Side-chain changes in a nanobody against a canopy homolog

The target is protein canopy homolog 1-like from Enteropneusta, the acorn worms, and the sequence used may be a single domain of it. The site is a long loop region bearing both charged and hydrophobic side chains, together with two neighboring helix residues. All structures and outcomes described here come from calculation, and none has been measured.

Target sequence: MTRMLFQLFVFGLLYLHLAIAKKDMELYCGACLALVDEVEYAINSVDPRETIDVGSFRVLPDGSQKQMKVPYATSEVHLMEVLETVCDQMKDYALHTDPDTDEKSYMRYNNRENEKDKPITLSNVSISADVSKALRIACENIVEDYEDDIIHLFTNKQNNIHYKLCADSAELCNDMEDTPPPKDEL

Starting nanobody: QVQLQESGGGLVQAGGSLRLSCAVSGSTSSPLIMGWYRQAPGKQREFVASIDLEGDTDNRDSVKGRFTISRDNAKNTVYLQMNSLKPEDTAVYYCNAKIDSSSPTGELVEYWGQGTQVTVSS

The predicted pose of the binder on its target:
């Protein structure tokens, strides 16, 4: 009796916590995944041959700073520029509800400039200023809190950044699976 | 029931101008996105320009600075002002509209016009 009542109480608290947190988690997980998508698009939109000179953190014996060429696309300079405006892209996102599972996710309803040739037909979506404003605010909060992590992941060209940022580092996406490694990478 | 009617195409000399219009009828809501695509013979249809409800625009790089898209939300009409036309702009130009259905399932549906021919002679 006491053990069963304790178990019901624990399950009730877990269920209430999951229900309350599910709304915020869906929004912030969606914003985080969209943010990573938009940063990846911005990186892929730059000529991969473009480079920029950066100084190393060490000074050479003659007092000069060692200069290094790095790709501009994934440079800290470019990433900082991208992060200043990236959340404005949330205006182009819709809330999707899976009709079978009732799971919520966010997706573009307005294709990016170089993706305009793709056809669009979307079902089970909600498109409104309220959706995009909430997504933009969540995106801005994520950038504010995780800017250093975002820059680190992209400058080091990490694999699976959606997972590493949104599930692992920021803990905004639950039940997100790490992408399985390709079968024959050996 | 949704219909897109293009007008304003024709023949023009290189360096000339044309203004395309497309009116959307049969819709209970303003299109979320309106735009223009073009298709030259033997080529795939390609994006030209689009405009959303708030007036934000996207343009194909090759037409930036030469083509200007605008819309009149009261008339559900999109315009494409095409200046400094080149022979490579010769194509059938298709109007496109993305309209939010107010059905219970929430659908975004893409509609196309029949196209208007633009021919730029050298």
């Amino acid at each position: 009796m006491t053990r069963m009542l304790f178990q019901l109480f624990v399950f009730g608290l877990l269920y209430l916590h999951l229900a309350i947190a599910k709304k915020d988690m869906e929004l912030y997980c969606g914003a985080c995944l969209a943010l990573v998508d938009e940063v990846e698009y911005a990186i892929n939109s730059v000529d991969p041959r473009e480079t920029i000179d950066v100084g190393s953190f060490r000074v050479l014996p003659d007092g000069s700073q060692k200069q290094m060429k790095v790709p501009y696309a994934t440079s800290e300079v470019h990433l900082m520029e991208v992060l200043e405006t990236v959340c404005d892209q949330m205006k182009d996102y819709a809330l999707h509800t899976d009709p079978d599972t009732d799971e919520k996710s966010y997706m573009r309803y307005n294709n990016r400039e170089n993706e305009k040739d793709k056809p669009i037909t979307l079902s089970n979506v909600s498109i409104s200023a309220d959706v995009s404003k909430a997504l933009r605010i969540a995106c801005e909060n994520i950038v504010e809190d995780y800017e250093d992590d975002i820059i680190h992941l992209f400058t080091n060209k990490q694999n699976n950044i959606h997972y590493k940022l949104c599930a692992d580092s920021a803990e905004l996406c639950n039940d997100m699976e790490d992408t399985p490694p390709p079968k024959d990478e050996l | 029931q949704v219909q897109l009617q293009e007008s304003g195409g024709g023949l023009v000399q290189a360096g000339g101008s044309l203004r395309l219009s497309c009116a959307v009828s049969g819709s209970t809501s303003s299109p979320l996105i309106m735009g223009w695509y073009r298709q030259a013979p033997g080529k795939q249809r390609e994006f030209v320009a689009s405009i959303d409800l708030e007036g934000d625009t996207d343009n194909r790089d090759s037409v930036k600075g030469r083509f200007t898209i605008s819309r009149d939300n009261a008339k559900n009409t999109v315009y494409l002002q095409m200046n400094s036309l080149k022979p490579e702009d010769t194509a059938v130009y298709y109007c496109n509209a993305k309209i939010d259905s107010s059905s219970p399932t929430g659908e975004l549906v893409e509609y196309w016009g029949q196209g208007t021919q633009v021919t730029v002679s050298s």

Residues are numbered sequentially along each chain, not by an antibody scheme. At the start, the binder's CDR1 rests against target Tyr109, while CDR2 and the framework meet target Lys91, Glu113 and Lys116. CDR3 runs alongside target Leu122 to Ile127. Every change below is in the binder, and the parent sequence is always the best design so far.

With Thr105Pro in CDR3, computed binding goes up. Threonine makes a backbone hydrogen bond with target Asn124, whereas proline has no lasting contact with the target. The contacts therefore do not explain the gain, though proline may stiffen the loop in a useful shape. This mutant becomes the parent sequence.

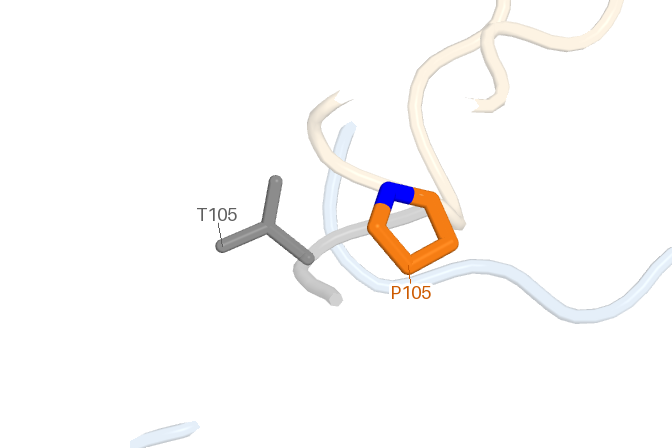
Thr105Pro, with no target residue near enough to draw; close-ups show the old side chain in gray, the new one in orange and target residues in blue. Here and below, any dashes link polar atoms that lie close in one sampled model; a bond that most other predictions lack is treated as absent in the text.

Leu32Ile + Glu110Asp is disfavored by the calculation. In CDR1, Leu32 lies against both target Tyr109 and Ile127, but isoleucine, which branches closer to the backbone, keeps only Tyr109. In CDR3, Glu110 grazes target Pro119 and Ile120, and the shorter aspartate grazes only Ile120. This mutant alone cannot separate the two effects, and it is dropped.

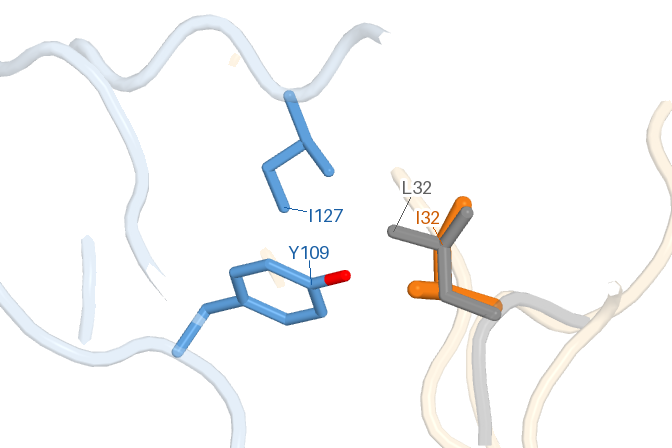
Leu32Ile beside target Tyr109 and Ile127.

For Leu32Met + Leu108Glu, predicted affinity decreases sharply. The mutant cannot be placed reliably on the target. In the parent sequence both leucines touch target Tyr109 and Ile127, and CDR3 Leu108 also packs against target Leu122 and hydrogen-bonds to its backbone. A carboxylate in this oily patch is a plausible cause, but the methionine may contribute.

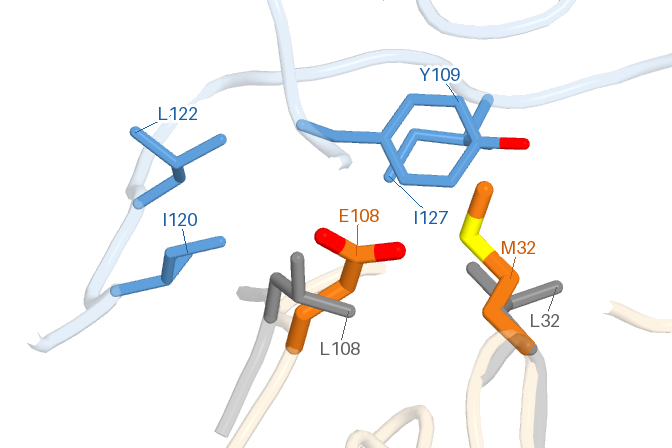
Leu32Met + Leu108Glu overlaid on the parent pose, with target Tyr109, Ile120, Leu122 and Ile127.

The CDR3 change Gly106Phe makes the modelled interface deteriorate. Glycine forms backbone hydrogen bonds with target Asn124 and Val125, and phenylalanine retains only the first. The close approach of the two chains may depend on glycine's small size or flexibility. Glycine stays.

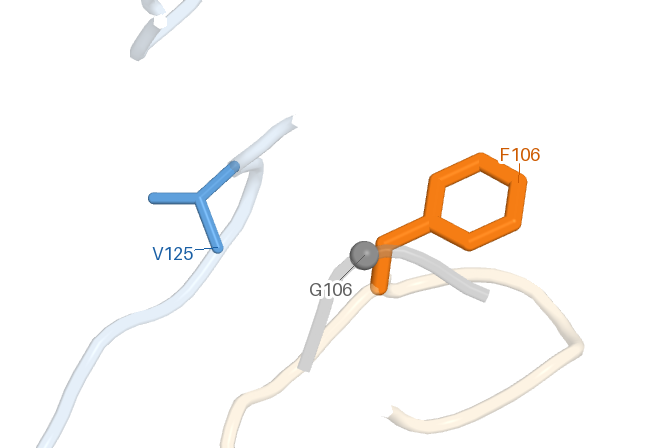
Gly106Phe next to target Val125.

Ile33Tyr + Glu110Asp sends computed binding far down. No dependable arrangement of the complex emerges. In the parent sequence, CDR1 Ile33 nestles against target Tyr109 and Asn110, while binder Glu110 is peripheral. The larger ring may not fit, although the two changes are not separated here.

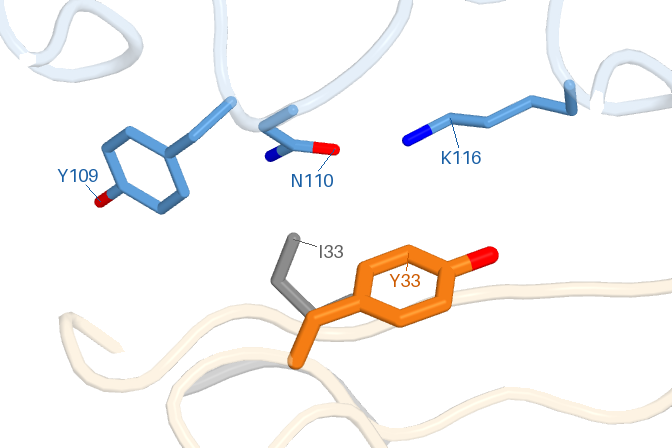
Ile33Tyr overlaid on the parent pose, with target Tyr109, Asn110 and Lys116.

The CDR3 pair Lys98Ser + Glu107Leu is strongly disfavored by the calculation. Lys98 ordinarily leans on target Ile120, and Glu107 on target Ser123. The mutant shortens one side chain and removes both charges, and its position on the target becomes uncertain. Either change could be responsible, and neither is kept.

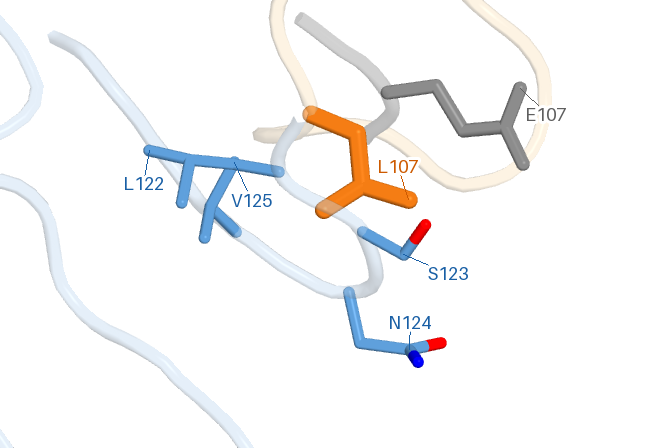
Glu107Leu overlaid on the parent pose, with target Leu122, Ser123, Asn124 and Val125.

With Glu110Leu alone, predicted affinity decreases steeply. The model finds no trustworthy placement, even though the glutamate only brushes target Pro119 and Ile120. Such light contacts do not account for the loss. An acidic or polar group here may help maintain the shape of CDR3, and the glutamate remains.

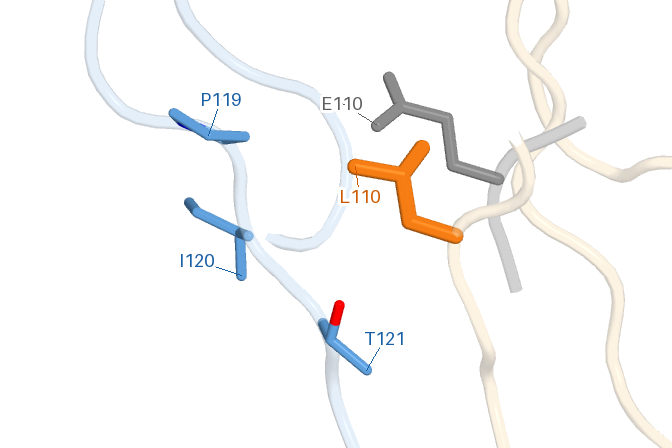
Glu110Leu near target Pro119, Ile120 and Thr121.

The modelled interface improves with Ser50Asp + Asp100Gln. In CDR2, Ser50 hydrogen-bonds to target Lys116, whereas aspartate packs against that lysine and forms a salt bridge with it. In CDR3, Asp100 scarcely reaches target Ile127, but the longer, neutral glutamine lies against it and hydrogen-bonds to the backbone of target Val125. Both changes add plausible interactions, so the credit cannot be divided. Both enter the parent sequence.

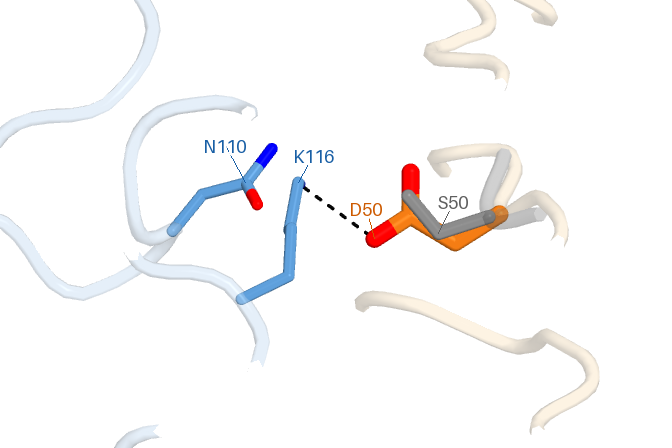
Ser50Asp with target Asn110 and Lys116.

Ile33Arg brings computed binding down. Arginine still touches target Asn110 and adds a hydrogen bond to it, but gives up Tyr109 and puts a positive charge near target Lys116. Binder Asp58 gains a hydrogen bond to target Asn110 while approaching the like-charged Asp92. Elsewhere, binder Leu32 loses its packing on Tyr109, Asp50 its packing on Lys116, and Asp52 its salt bridge with Lys91. A long cation seems to unsettle the surrounding interface, and isoleucine is retained.

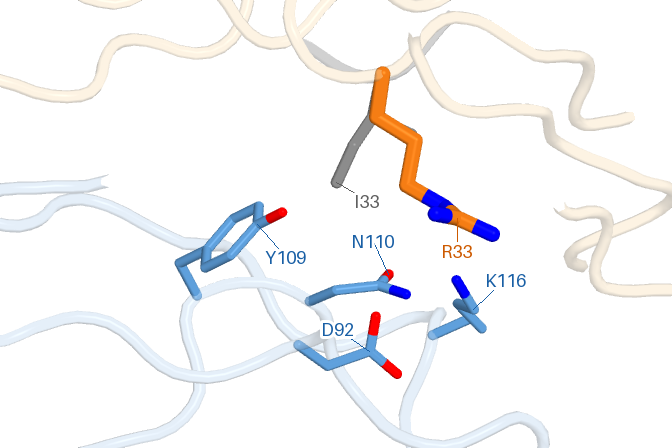
Ile33Arg among target Asp92, Tyr109, Asn110 and Lys116.

Under Asp50Asn, the modelled interface deteriorates markedly. Asparagine is similar in size but uncharged, and it trades the salt bridge and packing with target Lys116 for a hydrogen bond to target Asn110. Binder Gln100 also loses its packing on target Ile127. Since neutral serine served earlier and did engage Lys116, losing hold of the lysine may matter as much as losing the charge. Aspartate stays.

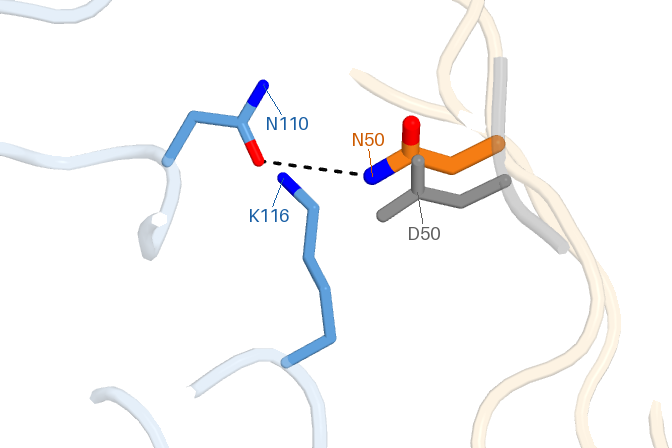
Asp50Asn with target Asn110 and Lys116.

Predicted affinity decreases with Leu32Phe. The ring keeps leucine's contact with target Ile127 but not with Tyr109. Binder Gln100 also comes away from Ile127, and Leu108 from Tyr109, suggesting that the extra bulk disturbs the cluster. Of the side chains tried here, only leucine is seen to span both target residues, and it is kept.

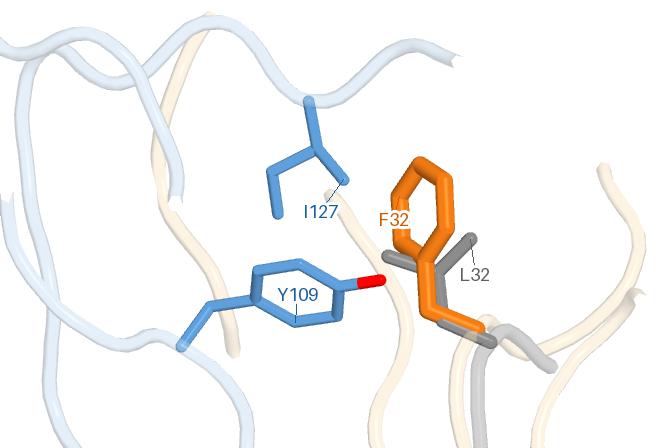
Leu32Phe beside target Tyr109 and Ile127.

Glu110Asp by itself leaves computed binding essentially unchanged. Aspartate still skims target Ile120 but no longer Pro119, and binder Lys98 loses its packing on Ile120. This tolerance points to Leu32Ile and Ile33Tyr as the likelier causes of the earlier paired losses, although those arose in a different parent sequence. The change is not adopted.

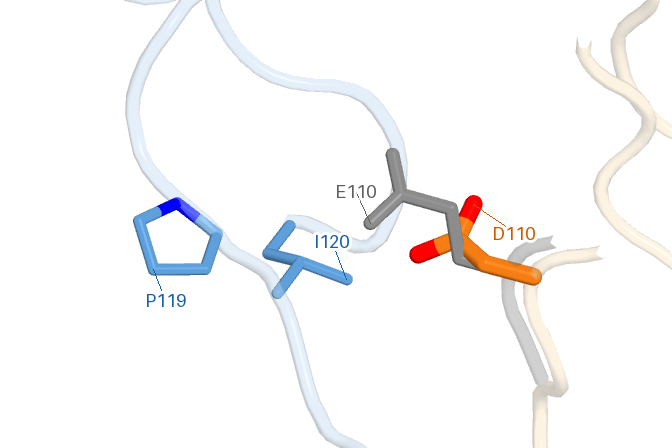
Glu110Asp near target Pro119 and Ile120.

The calculation heavily disfavors Glu107Tyr + Glu110Leu. Tyrosine rests on target Ser123 as glutamate does, while Leu110 has no persistent target contact. Binder Lys98 loses target Ile120, and Gln100 its packing on Ile127. Glu110Leu is already damaging alone, so this mutant says little about the tyrosine.

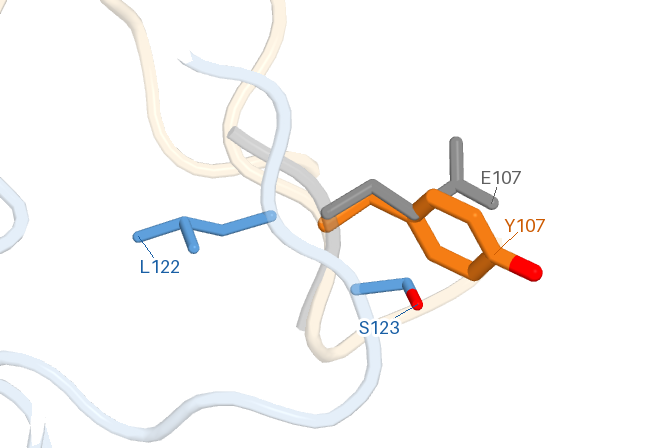
Glu107Tyr beside target Leu122 and Ser123.

With Ile33Phe + Asn59Pro, computed binding goes down a long way. The complex has no reliable geometry. In the parent sequence, Ile33 contacts target Tyr109 and Asn110, and CDR2 Asn59 just grazes target Glu113. A ring at position 33 again accompanies a large loss, but proline could equally distort the CDR2 backbone.

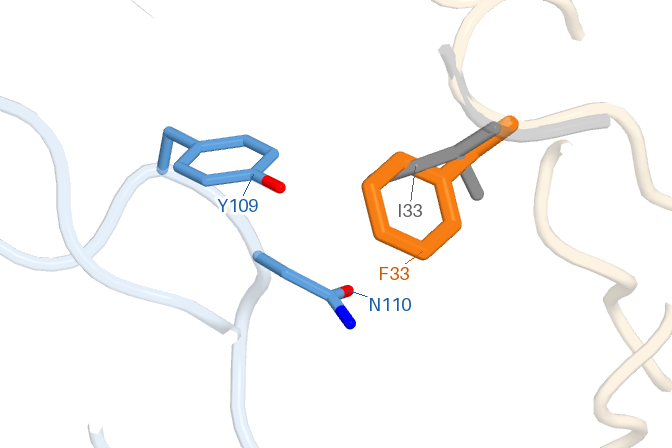
Ile33Phe with target Tyr109 and Asn110.

The single change Leu108Asp greatly decreases predicted affinity. The mutant cannot be positioned with any certainty. In this parent sequence, Leu108 sits among target Tyr109, Ile120, Leu122 and Ile127, with a backbone hydrogen bond to Leu122. A short, charged side chain probably cannot fill this hydrophobic pocket and would be costly to bury, consistent with the earlier mutant containing Leu108Glu.

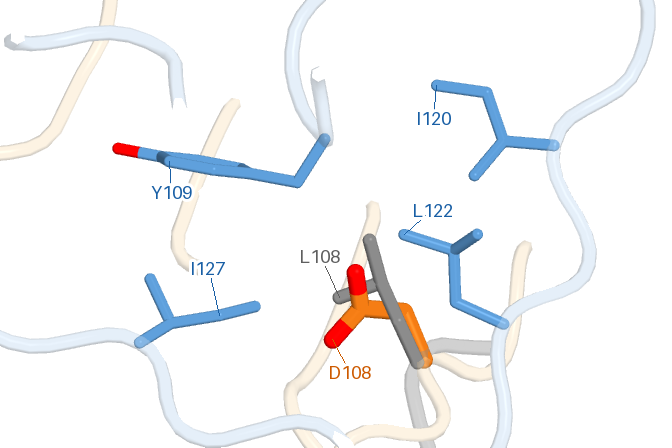
Leu108Asp overlaid on the parent pose, with target Tyr109, Ile120, Leu122 and Ile127.

Asp58Lys in CDR2 leaves the modelled interface about as good as before. Aspartate packs against target Lys116 and forms a salt bridge with it. Lysine instead pairs with target Asp92 and lies along Arg112, Glu113 and Lys116, but comes close to the like-charged Lys91. Gains and losses appear to cancel on this surface of mixed charge, and aspartate is retained.

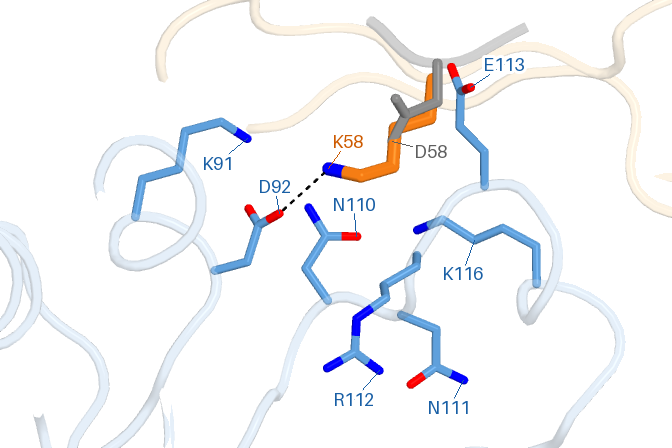
Asp58Lys among target Lys91, Asp92, Arg112, Glu113 and Lys116.

The best design overall is Ser50Asp + Asp100Gln + Thr105Pro. Its computed binding is far above that of the starting nanobody, and its interface is predicted with confidence.

Final nanobody: QVQLQESGGGLVQAGGSLRLSCAVSGSTSSPLIMGWYRQAPGKQREFVADIDLEGDTDNRDSVKGRFTISRDNAKNTVYLQMNSLKPEDTAVYYCNAKIQSSSPPGELVEYWGQGTQVTVSS

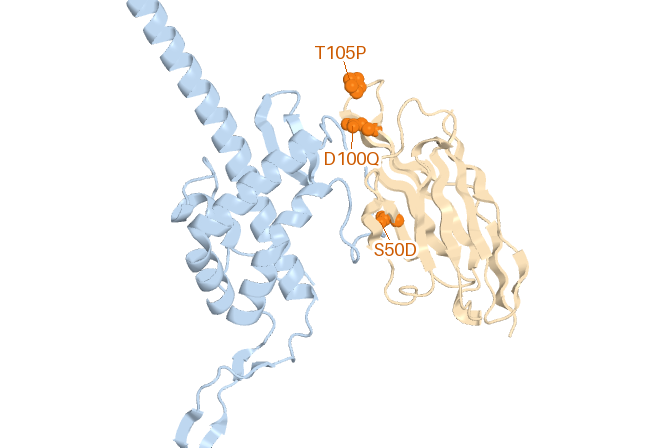
The whole final complex, with the target in pale blue, the binder in pale orange and the side chains that differ from the start as orange spheres.

The predictions favor aliphatic side chains of the right shape around target Tyr109: binder Leu32 and Leu108, which also reach target Ile127, and Ile33, which also meets target Asn110. They favor an acid at binder position 50 facing target Lys116, which framework Tyr37 and Phe47 also contact. Binder Asp52 and Lys64 supply salt bridges to target Lys91 and Glu113, though neither was varied, and position 58 accepts either aspartate or lysine.

In CDR3, the calculation favors Pro105, Gly106 for backbone pairing with target Asn124 and Val125, and an acid at 110. Gln100 reaches target Val125 and Ile127, but its benefit is seen only together with Asp50. The predictions argue against charge at binder position 108, phenylalanine at 32 or 106, arginine and probably aromatic rings at 33, asparagine at 50, and leucine at 110.